# Reading a minibinder interface with a Micrococcaceae antioxidant protein

The starting design is a helical minibinder of 93 residues. It sits against a patch of loops and helix on its target, an alkyl hydroperoxide reductase subunit C/thiol specific antioxidant domain-containing protein from Micrococcaceae.

Target sequence: MTVPALRDQYGQEWLFPPVEGPDQPGHDVTWLIFIPGAYTPVCMSELDQVNDLAHQLTDMSVGLRLIAPDSVPVLRLVSDQFDLRVPFLSDFWPHGAAAKHYGILDETTGRPKRVSVLISRKGDVLETITAMSGARNMTEHLSVLQNKK

Starting design: HERERRKREQMEEVRRLVEEAERIVADGSLSDEEKRRRLDEILERHARIVREAGGDAEEFLDYLRELRKEAKGEMRYVVENLIDIAEAVIEQQ

Folding the sequences together gives this model.
Amino acid sequence: MTVPALRDQYGQEWLFPPVEGPDQPGHDVTWLIFIPGAYTPVCMSELDQVNDLAHQLTDMSVGLRLIAPDSVPVLRLVSDQFDLRVPFLSDFWPHGAAAKHYGILDETTGRPKRVSVLISRKGDVLETITAMSGARNMTEHLSVLQNKK
Amino acid sequence: HERERRKREQMEEVRRLVEEAERIVADGSLSDEEKRRRLDEILERHARIVREAGGDAEEFLDYLRELRKEAKGEMRYVVENLIDIAEAVIEQQ
Repeated sequence: MTVPALRDQYGQEWLFPPVEGPDQPGHDVTWLIFIPGAYTPVCMSELDQVNDLAHQLTDMSVGLRLIAPDSVPVLRLVSDQFDLRVPFLSDFWPHGAAAKHYGILDETTGRPKRVSVLISRKGDVLETITAMSGARNMTEHLSVLQNKK
Repeated sequence: HERERRKREQMEEVRRLVEEAERIVADGSLSDEEKRRRLDEILERHARIVREAGGDAEEFLDYLRELRKEAKGEMRYVVENLIDIAEAVIEQQ
């Protein structure tokens, strides 16, 4: 079965995999950053860095999408708090469908593992970043791309 | 008096939203798309109630935290989102 479209923090629909959306061009590659829960301290520290990362990735023609199990209203509140300029996609209902697709949903907690997935325009997984503990180092998303060049 | 009556009415509305969400989650006749849309509407209304209540919303948060202890299945995710909204709105006050 296919993963249904995801809604961003403003209620706009993104086809899965979210390579492109209503106002967002498709890129050659896209980072999908899975956030276990938008209002956890670790996730909030990661969100502080997202606008700068997104800017740098966009200049490289690399897409950036955040995905969290939280509902659209929650993601909108978080997005407003951090002034996010990145699509924040809800994996709220059916719960965790996108995370399940990549095999990173923790069924016990109902939250995705702290994993970033780099996908091609066709949706093939090219790389992953897995946090062993604590926040991901957001500069790693750039470093992985540099190593592939 | 007026504030206390409004607080009680708002708390009752929060309880009704929870009951409605429970019915939606359990309704096997609804597609996931229909459930998502209706649950998003409930969560939006919840956010407005909490915002209108301001500091009085702490009582809503207490109720929701107790509810989380008993929530099962997919309803757990709905209750988590209700809590997150209340916490975020109260913090912004």

The binder's second helix lies across target Pro73, Phe92 and Trp93, with the first and fourth helices also reaching that tryptophan. The fourth helix runs on past target Ser71, Val74, Tyr39 and Leu77.

Each mutant is compared with the baseline, the best design so far. All structures and outcomes here are computed rather than measured, with each predicted complex judged at its interface.

## Asp40→Leu

Asp40→Leu, in the binder's second helix, gives a large predicted loss. The aspartate only grazes target Arg7 and Phe92, and leucine adds just a brush with Val72. Nearby, binder Arg36 stops resting on target Arg7, and binder Leu43 and Glu44 leave target Pro73. Leucine may disturb how this helix settles.

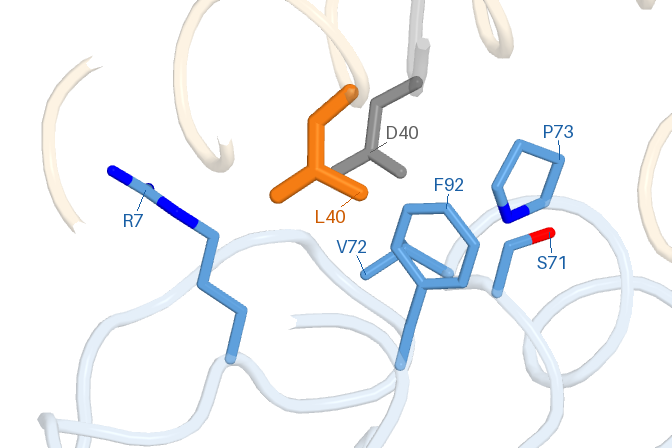
Binder Asp40→Leu, with the old side chain in gray, the new one in orange, and target Arg7, Ser71, Val72, Pro73 and Phe92 in blue. Throughout, dashed lines are the polar contacts of just the one model drawn; the text follows the consensus of the predictions, so the two can differ.

## Asp32→Ile

With Asp32→Ile, at the start of the second helix, the design is less likely to bind, by the model. Aspartate touches target Trp93 and Pro94 and hydrogen-bonds to the tryptophan. Isoleucine keeps only the proline contact, and binder Leu43 loses target Pro73. A bulky, branched side chain may fit this helix end poorly.

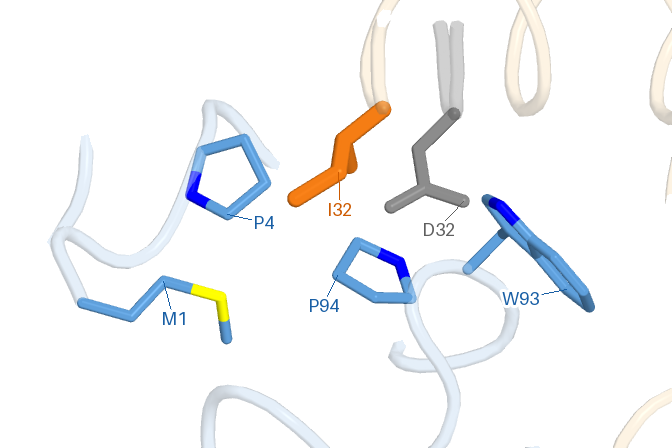
Binder Asp32→Ile beside target Trp93 and Pro94.

## Val25→Glu

Val25→Glu, in the binder's first helix, is predicted to diminish binding. Both side chains meet target Trp93, but binder Leu43 slips off target Pro73. A charged carboxylate is plausibly a poorer neighbor for the tryptophan ring than a compact nonpolar group.

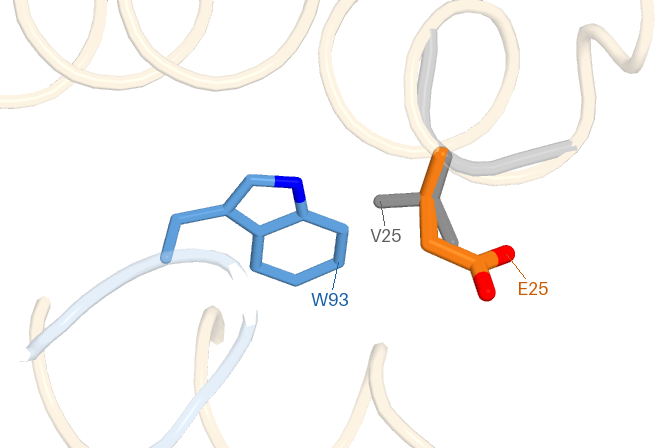
Binder Val25→Glu at target Trp93, with the old binder overlaid on the new pose.

## Val25→Tyr

The binder mutant Val25→Tyr scores below the baseline. Tyrosine still reaches target Trp93, while the salt bridge from binder Glu80 to target Arg111 disappears. Glutamate and tyrosine are both larger and more polar than valine, which suggests that this spot prefers something small and hydrophobic.

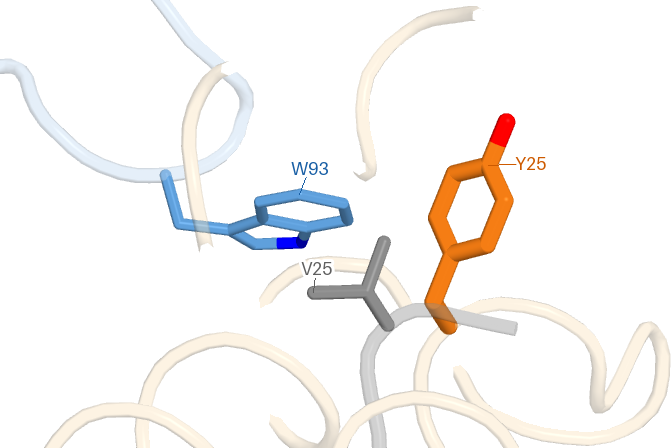
Binder Val25→Tyr next to target Trp93.

## Glu33→Lys

Glu33→Lys reverses a charge on the binder's second helix and leaves predicted binding about the same. Glutamate sits near the like charge of target Glu13, whereas lysine finds no lasting partner. The apparent repulsion seems to cost little, and the starting design remains the baseline.

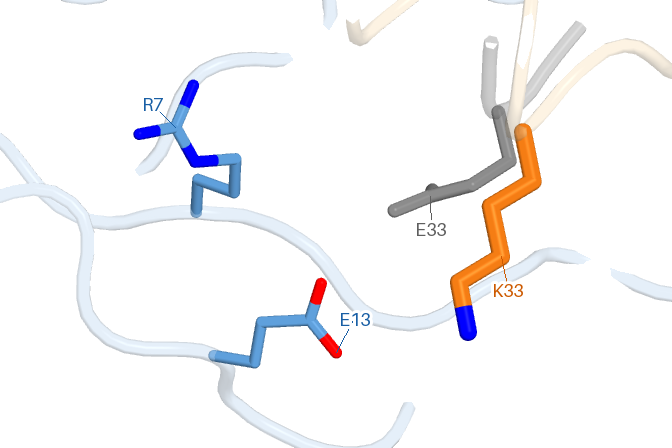
Binder Glu33→Lys with target Arg7 and Glu13.

## Asp84→Ile

Asp84→Ile, in the binder's fourth helix, is predicted to boost binding. Aspartate lies against target Val74 with its negative charge close to target Asp70. Isoleucine removes that charge, keeps the valine contact and adds target Tyr39. The better hydrophobic match appears to outweigh losing the salt bridge between binder Glu80 and target Arg111. This edit is carried forward.

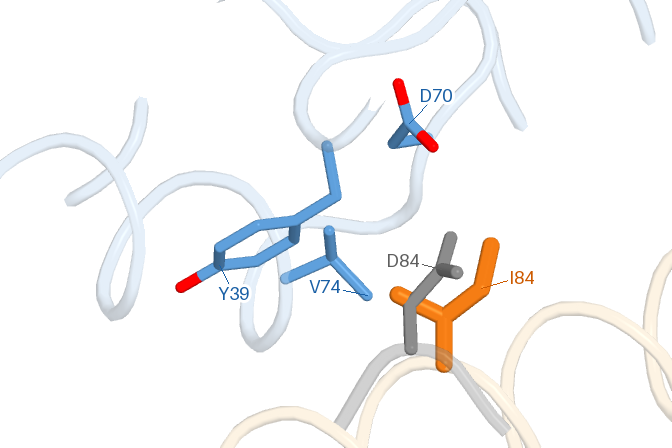
Binder Asp84→Ile among target Tyr39, Asp70 and Val74.

## Asp32→Ala

The binder edit Asp32→Ala scores level with the new baseline. Alanine stays against target Pro94 but gives up both the packing and the hydrogen bond with target Trp93. Isoleucine loses these too, so its predicted loss on the earlier baseline probably has more to do with its shape than with the missing bond.

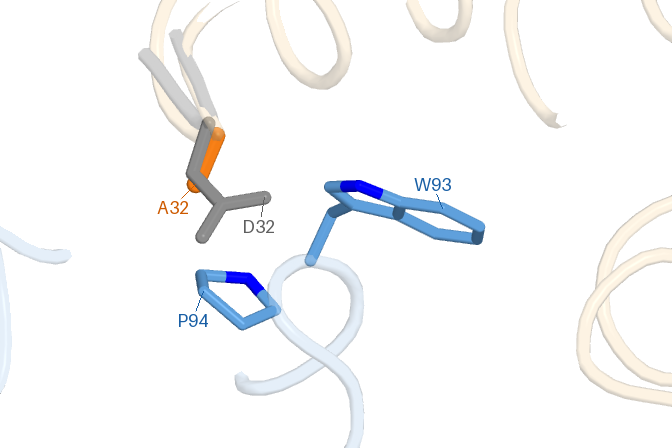
Binder Asp32→Ala beside target Trp93 and Pro94.

## Tyr77→Thr

Tyr77→Thr, in the binder's fourth helix, scores far below the baseline. Tyrosine leans on target His95. Threonine keeps that contact, adds a hydrogen bond to it and touches target Phe92.

Elsewhere, however, binder Arg36 loses a hydrogen bond to the backbone of target Ala5, and binder Leu43 and Val89 part from target Pro73 and Leu77, respectively. The large ring may help set the angle of the whole binder.

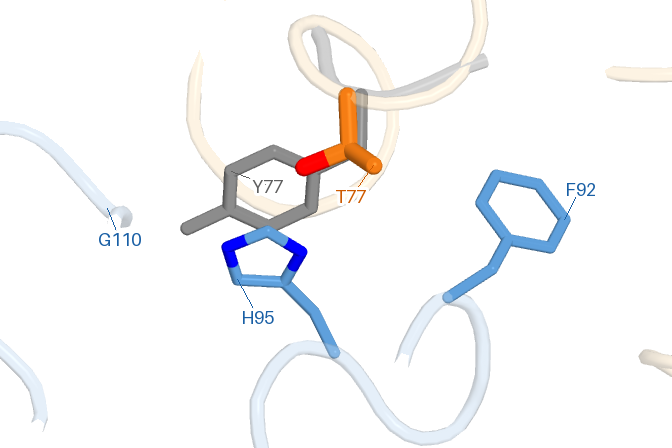
Binder Tyr77→Thr with target Phe92, His95 and Gly110.

## Asn81→Gln

Asn81→Gln, one turn along the binder's fourth helix, brings a predicted gain. Asparagine touches target Phe92 and hydrogen-bonds to the side chain and backbone of target Ser71. Glutamine, one carbon longer, preserves all this, nestles against target Ser71 and Asp70, and adds a hydrogen bond to that aspartate.

The extra reach likely explains the gain, even though binder Arg36 loses its bond to the backbone of target Ala5. The baseline now carries Gln81 and Ile84.

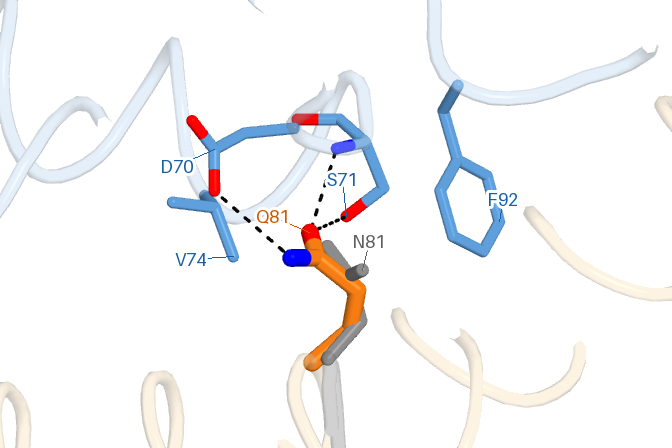
Binder Asn81→Gln among target Asp70, Ser71, Val74 and Phe92.

## Tyr77→Phe

Tyr77→Phe removes a hydroxyl from the binder, with no clear change in predicted binding. Either ring rests against target His95 and Gly110, and binder Arg76 picks up a hydrogen bond to the backbone of target Thr108. Set beside the threonine mutant, this points to the aromatic ring as the useful part.

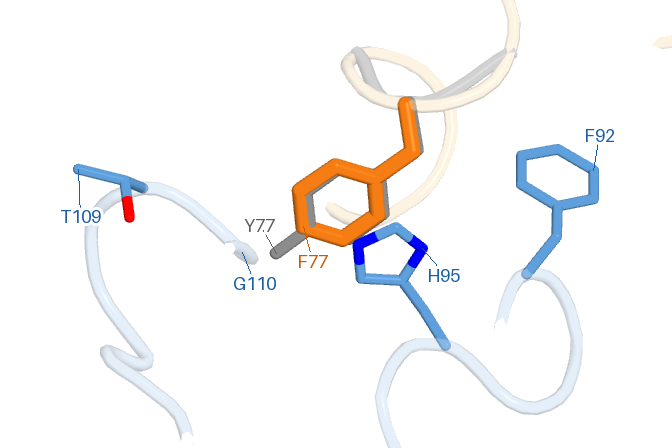
Binder Tyr77→Phe with target Phe92, His95, Thr109 and Gly110.

## Arg51→Asp

Arg51→Asp, toward the end of the binder's second helix, scores about even with the baseline. Arginine only skims target Leu77, and aspartate makes no consistent contact. The position seems too peripheral for its charge to matter.

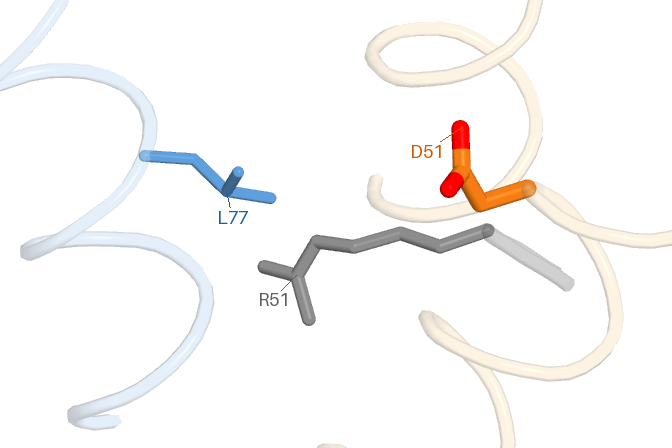
Binder Arg51→Asp with target Leu77.

## Glu74→Lys

With Glu74→Lys in its fourth helix, the design is about as likely to bind, by the model. Both side chains lie against target Trp93, perhaps through their hydrocarbon stems, which would make the charge at the tip unimportant. The baseline's salt bridge from binder Glu44 to target Arg76 goes without evident cost.

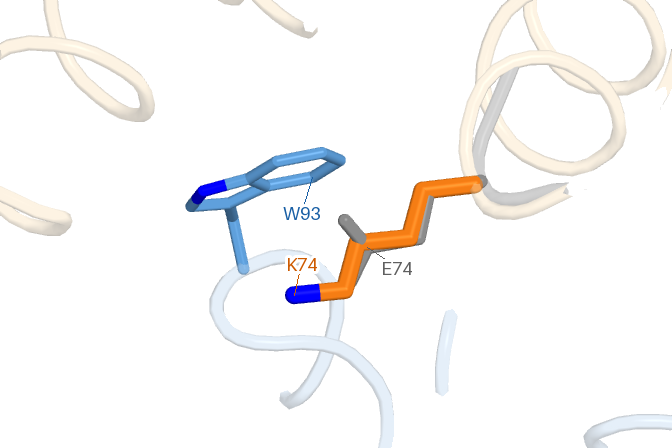
Binder Glu74→Lys next to target Trp93.

## Arg36→Trp

Arg36→Trp, in the binder's second helix, is predicted to be neutral. Arginine forms a salt bridge with target Glu13 and touches target Trp93 and the like-charged Arg7. Tryptophan gives up the bridge and spreads onto target Leu6, Ser90 and Phe92 as well, while binder Val89 loses target Leu77. The gains and losses may simply cancel.

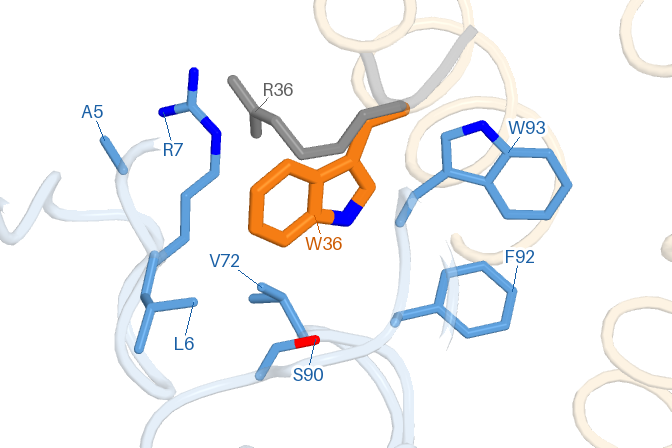
Binder Arg36→Trp among target Leu6, Arg7, Ser90, Phe92 and Trp93.

## Asp40→Leu alongside Gln81 and Ile84

Made on the current baseline, Asp40→Leu is predicted to diminish binding. Leucine keeps aspartate's faint contacts and adds only a glancing one with target Phe92. Binder Arg36 gains a hydrogen bond to the backbone of target Ala5, and binder Glu91 gains one to target Tyr39.

Against that, binder Glu44 loses its salt bridge, and binder Leu43 again leaves target Pro73. The repeated shift suggests that leucine unsettles its neighbors.

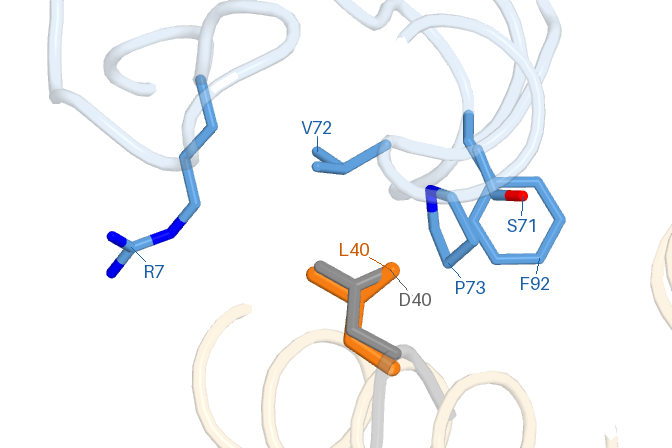
Binder Asp40→Leu with target Arg7, Ser71, Val72, Pro73 and Phe92.

## Glu44→Arg

Glu44→Arg, on the binder's second helix, makes little predicted difference. Arginine keeps the contact with target Pro73 but cannot replace glutamate's salt bridge to target Arg76. That bridge again looks dispensable.

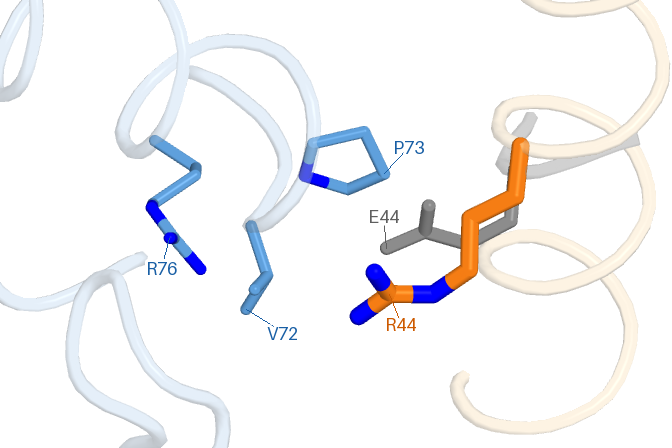
Binder Glu44→Arg beside target Val72, Pro73 and Arg76.

## Leu43→Tyr

The neighboring binder edit, Leu43→Tyr, scores on a par with the baseline. Tyrosine covers target Pro73 and Phe92 as leucine does, and extends to target Ser71. Binder Asp40 and Tyr77 gain packing, but binder Gln81 and Val89 lose some, and the Glu44 salt bridge breaks. The larger ring seems to redistribute contact without improving the fit.

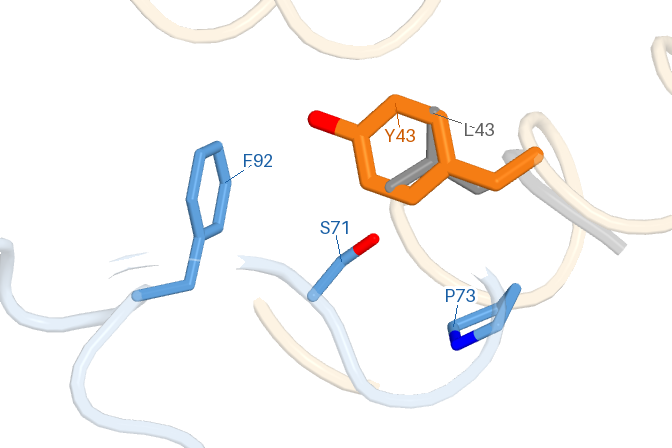
Binder Leu43→Tyr with target Ser71, Pro73 and Phe92.

## Glu33→Tyr

Glu33→Tyr on the binder leaves predicted binding essentially unchanged. Tyrosine removes the like charge near target Glu13 but hardly reaches that residue, and binder Arg36 regains its bond to the backbone of target Ala5. As with lysine, relieving this repulsion brings no evident benefit.

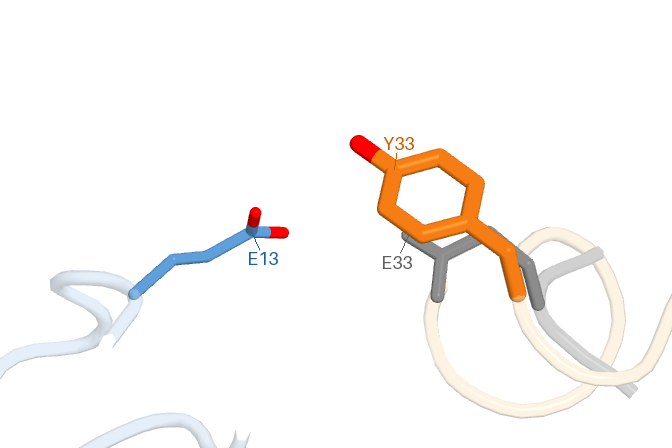
Binder Glu33→Tyr near target Glu13.

## Ile84→Trp

Ile84→Trp, in the binder's fourth helix, results in a predicted loss. Isoleucine sits against target Tyr39 and Val74. Tryptophan keeps the tyrosine but trades the valine for target Gly37, Asp70 and Arg111. Binder Gln81 now touches that valine, and binder Glu80 recovers its salt bridge as Glu44 loses its own.

Like aspartate, tryptophan scores below isoleucine here, suggesting that a moderately sized aliphatic group best suits this patch.

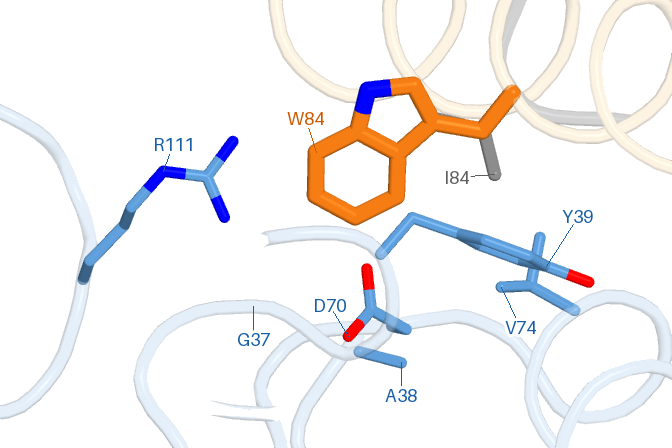
Binder Ile84→Trp among target Gly37, Tyr39, Asp70, Val74 and Arg111.

## Asn81→Gln/Asp84→Ile

The best design of the series is Asn81→Gln/Asp84→Ile. It shows a large predicted gain over the start, and its interface is modelled with confidence.

Final design: HERERRKREQMEEVRRLVEEAERIVADGSLSDEEKRRRLDEILERHARIVREAGGDAEEFLDYLRELRKEAKGEMRYVVEQLIIIAEAVIEQQ

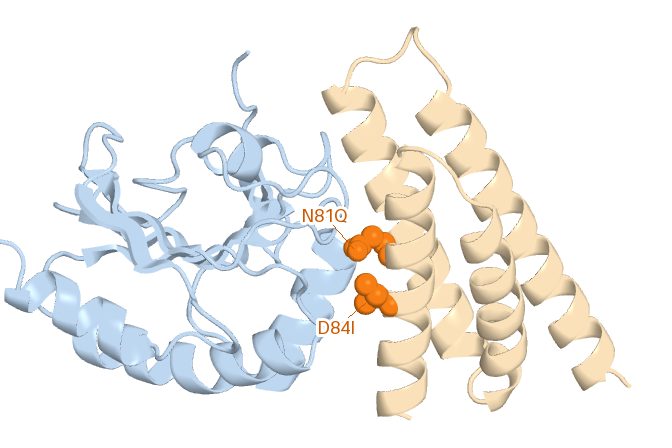
The final complex, with the target in pale blue, the binder in pale orange and the Asn81→Gln/Asp84→Ile side chains as orange spheres.

## What this target wants from a binder

On the binder's fourth helix, the predictions favor an aromatic ring at position 77 against target His95, a glutamine at 81 that can hydrogen-bond to target Asp70 and Ser71, and a medium-sized hydrophobic residue such as isoleucine at 84 against target Tyr39 and Val74.

Elsewhere on the binder, they favor a compact valine at 25 beside target Trp93, a small residue at 32, and aspartate over leucine at 40. Leucine or tyrosine at 43 can cover target Pro73 and Phe92, and arginine or tryptophan serves at 36.

The choices predicted to hurt are glutamate or tyrosine at binder position 25, isoleucine at 32, leucine at 40, threonine in place of the ring at 77, and aspartate or tryptophan at 84. Reversing the charge at 33, 44, 51 or 74 changes little, so the predictions favor well-fitted side chains at the center of the interface over charge tuning around it.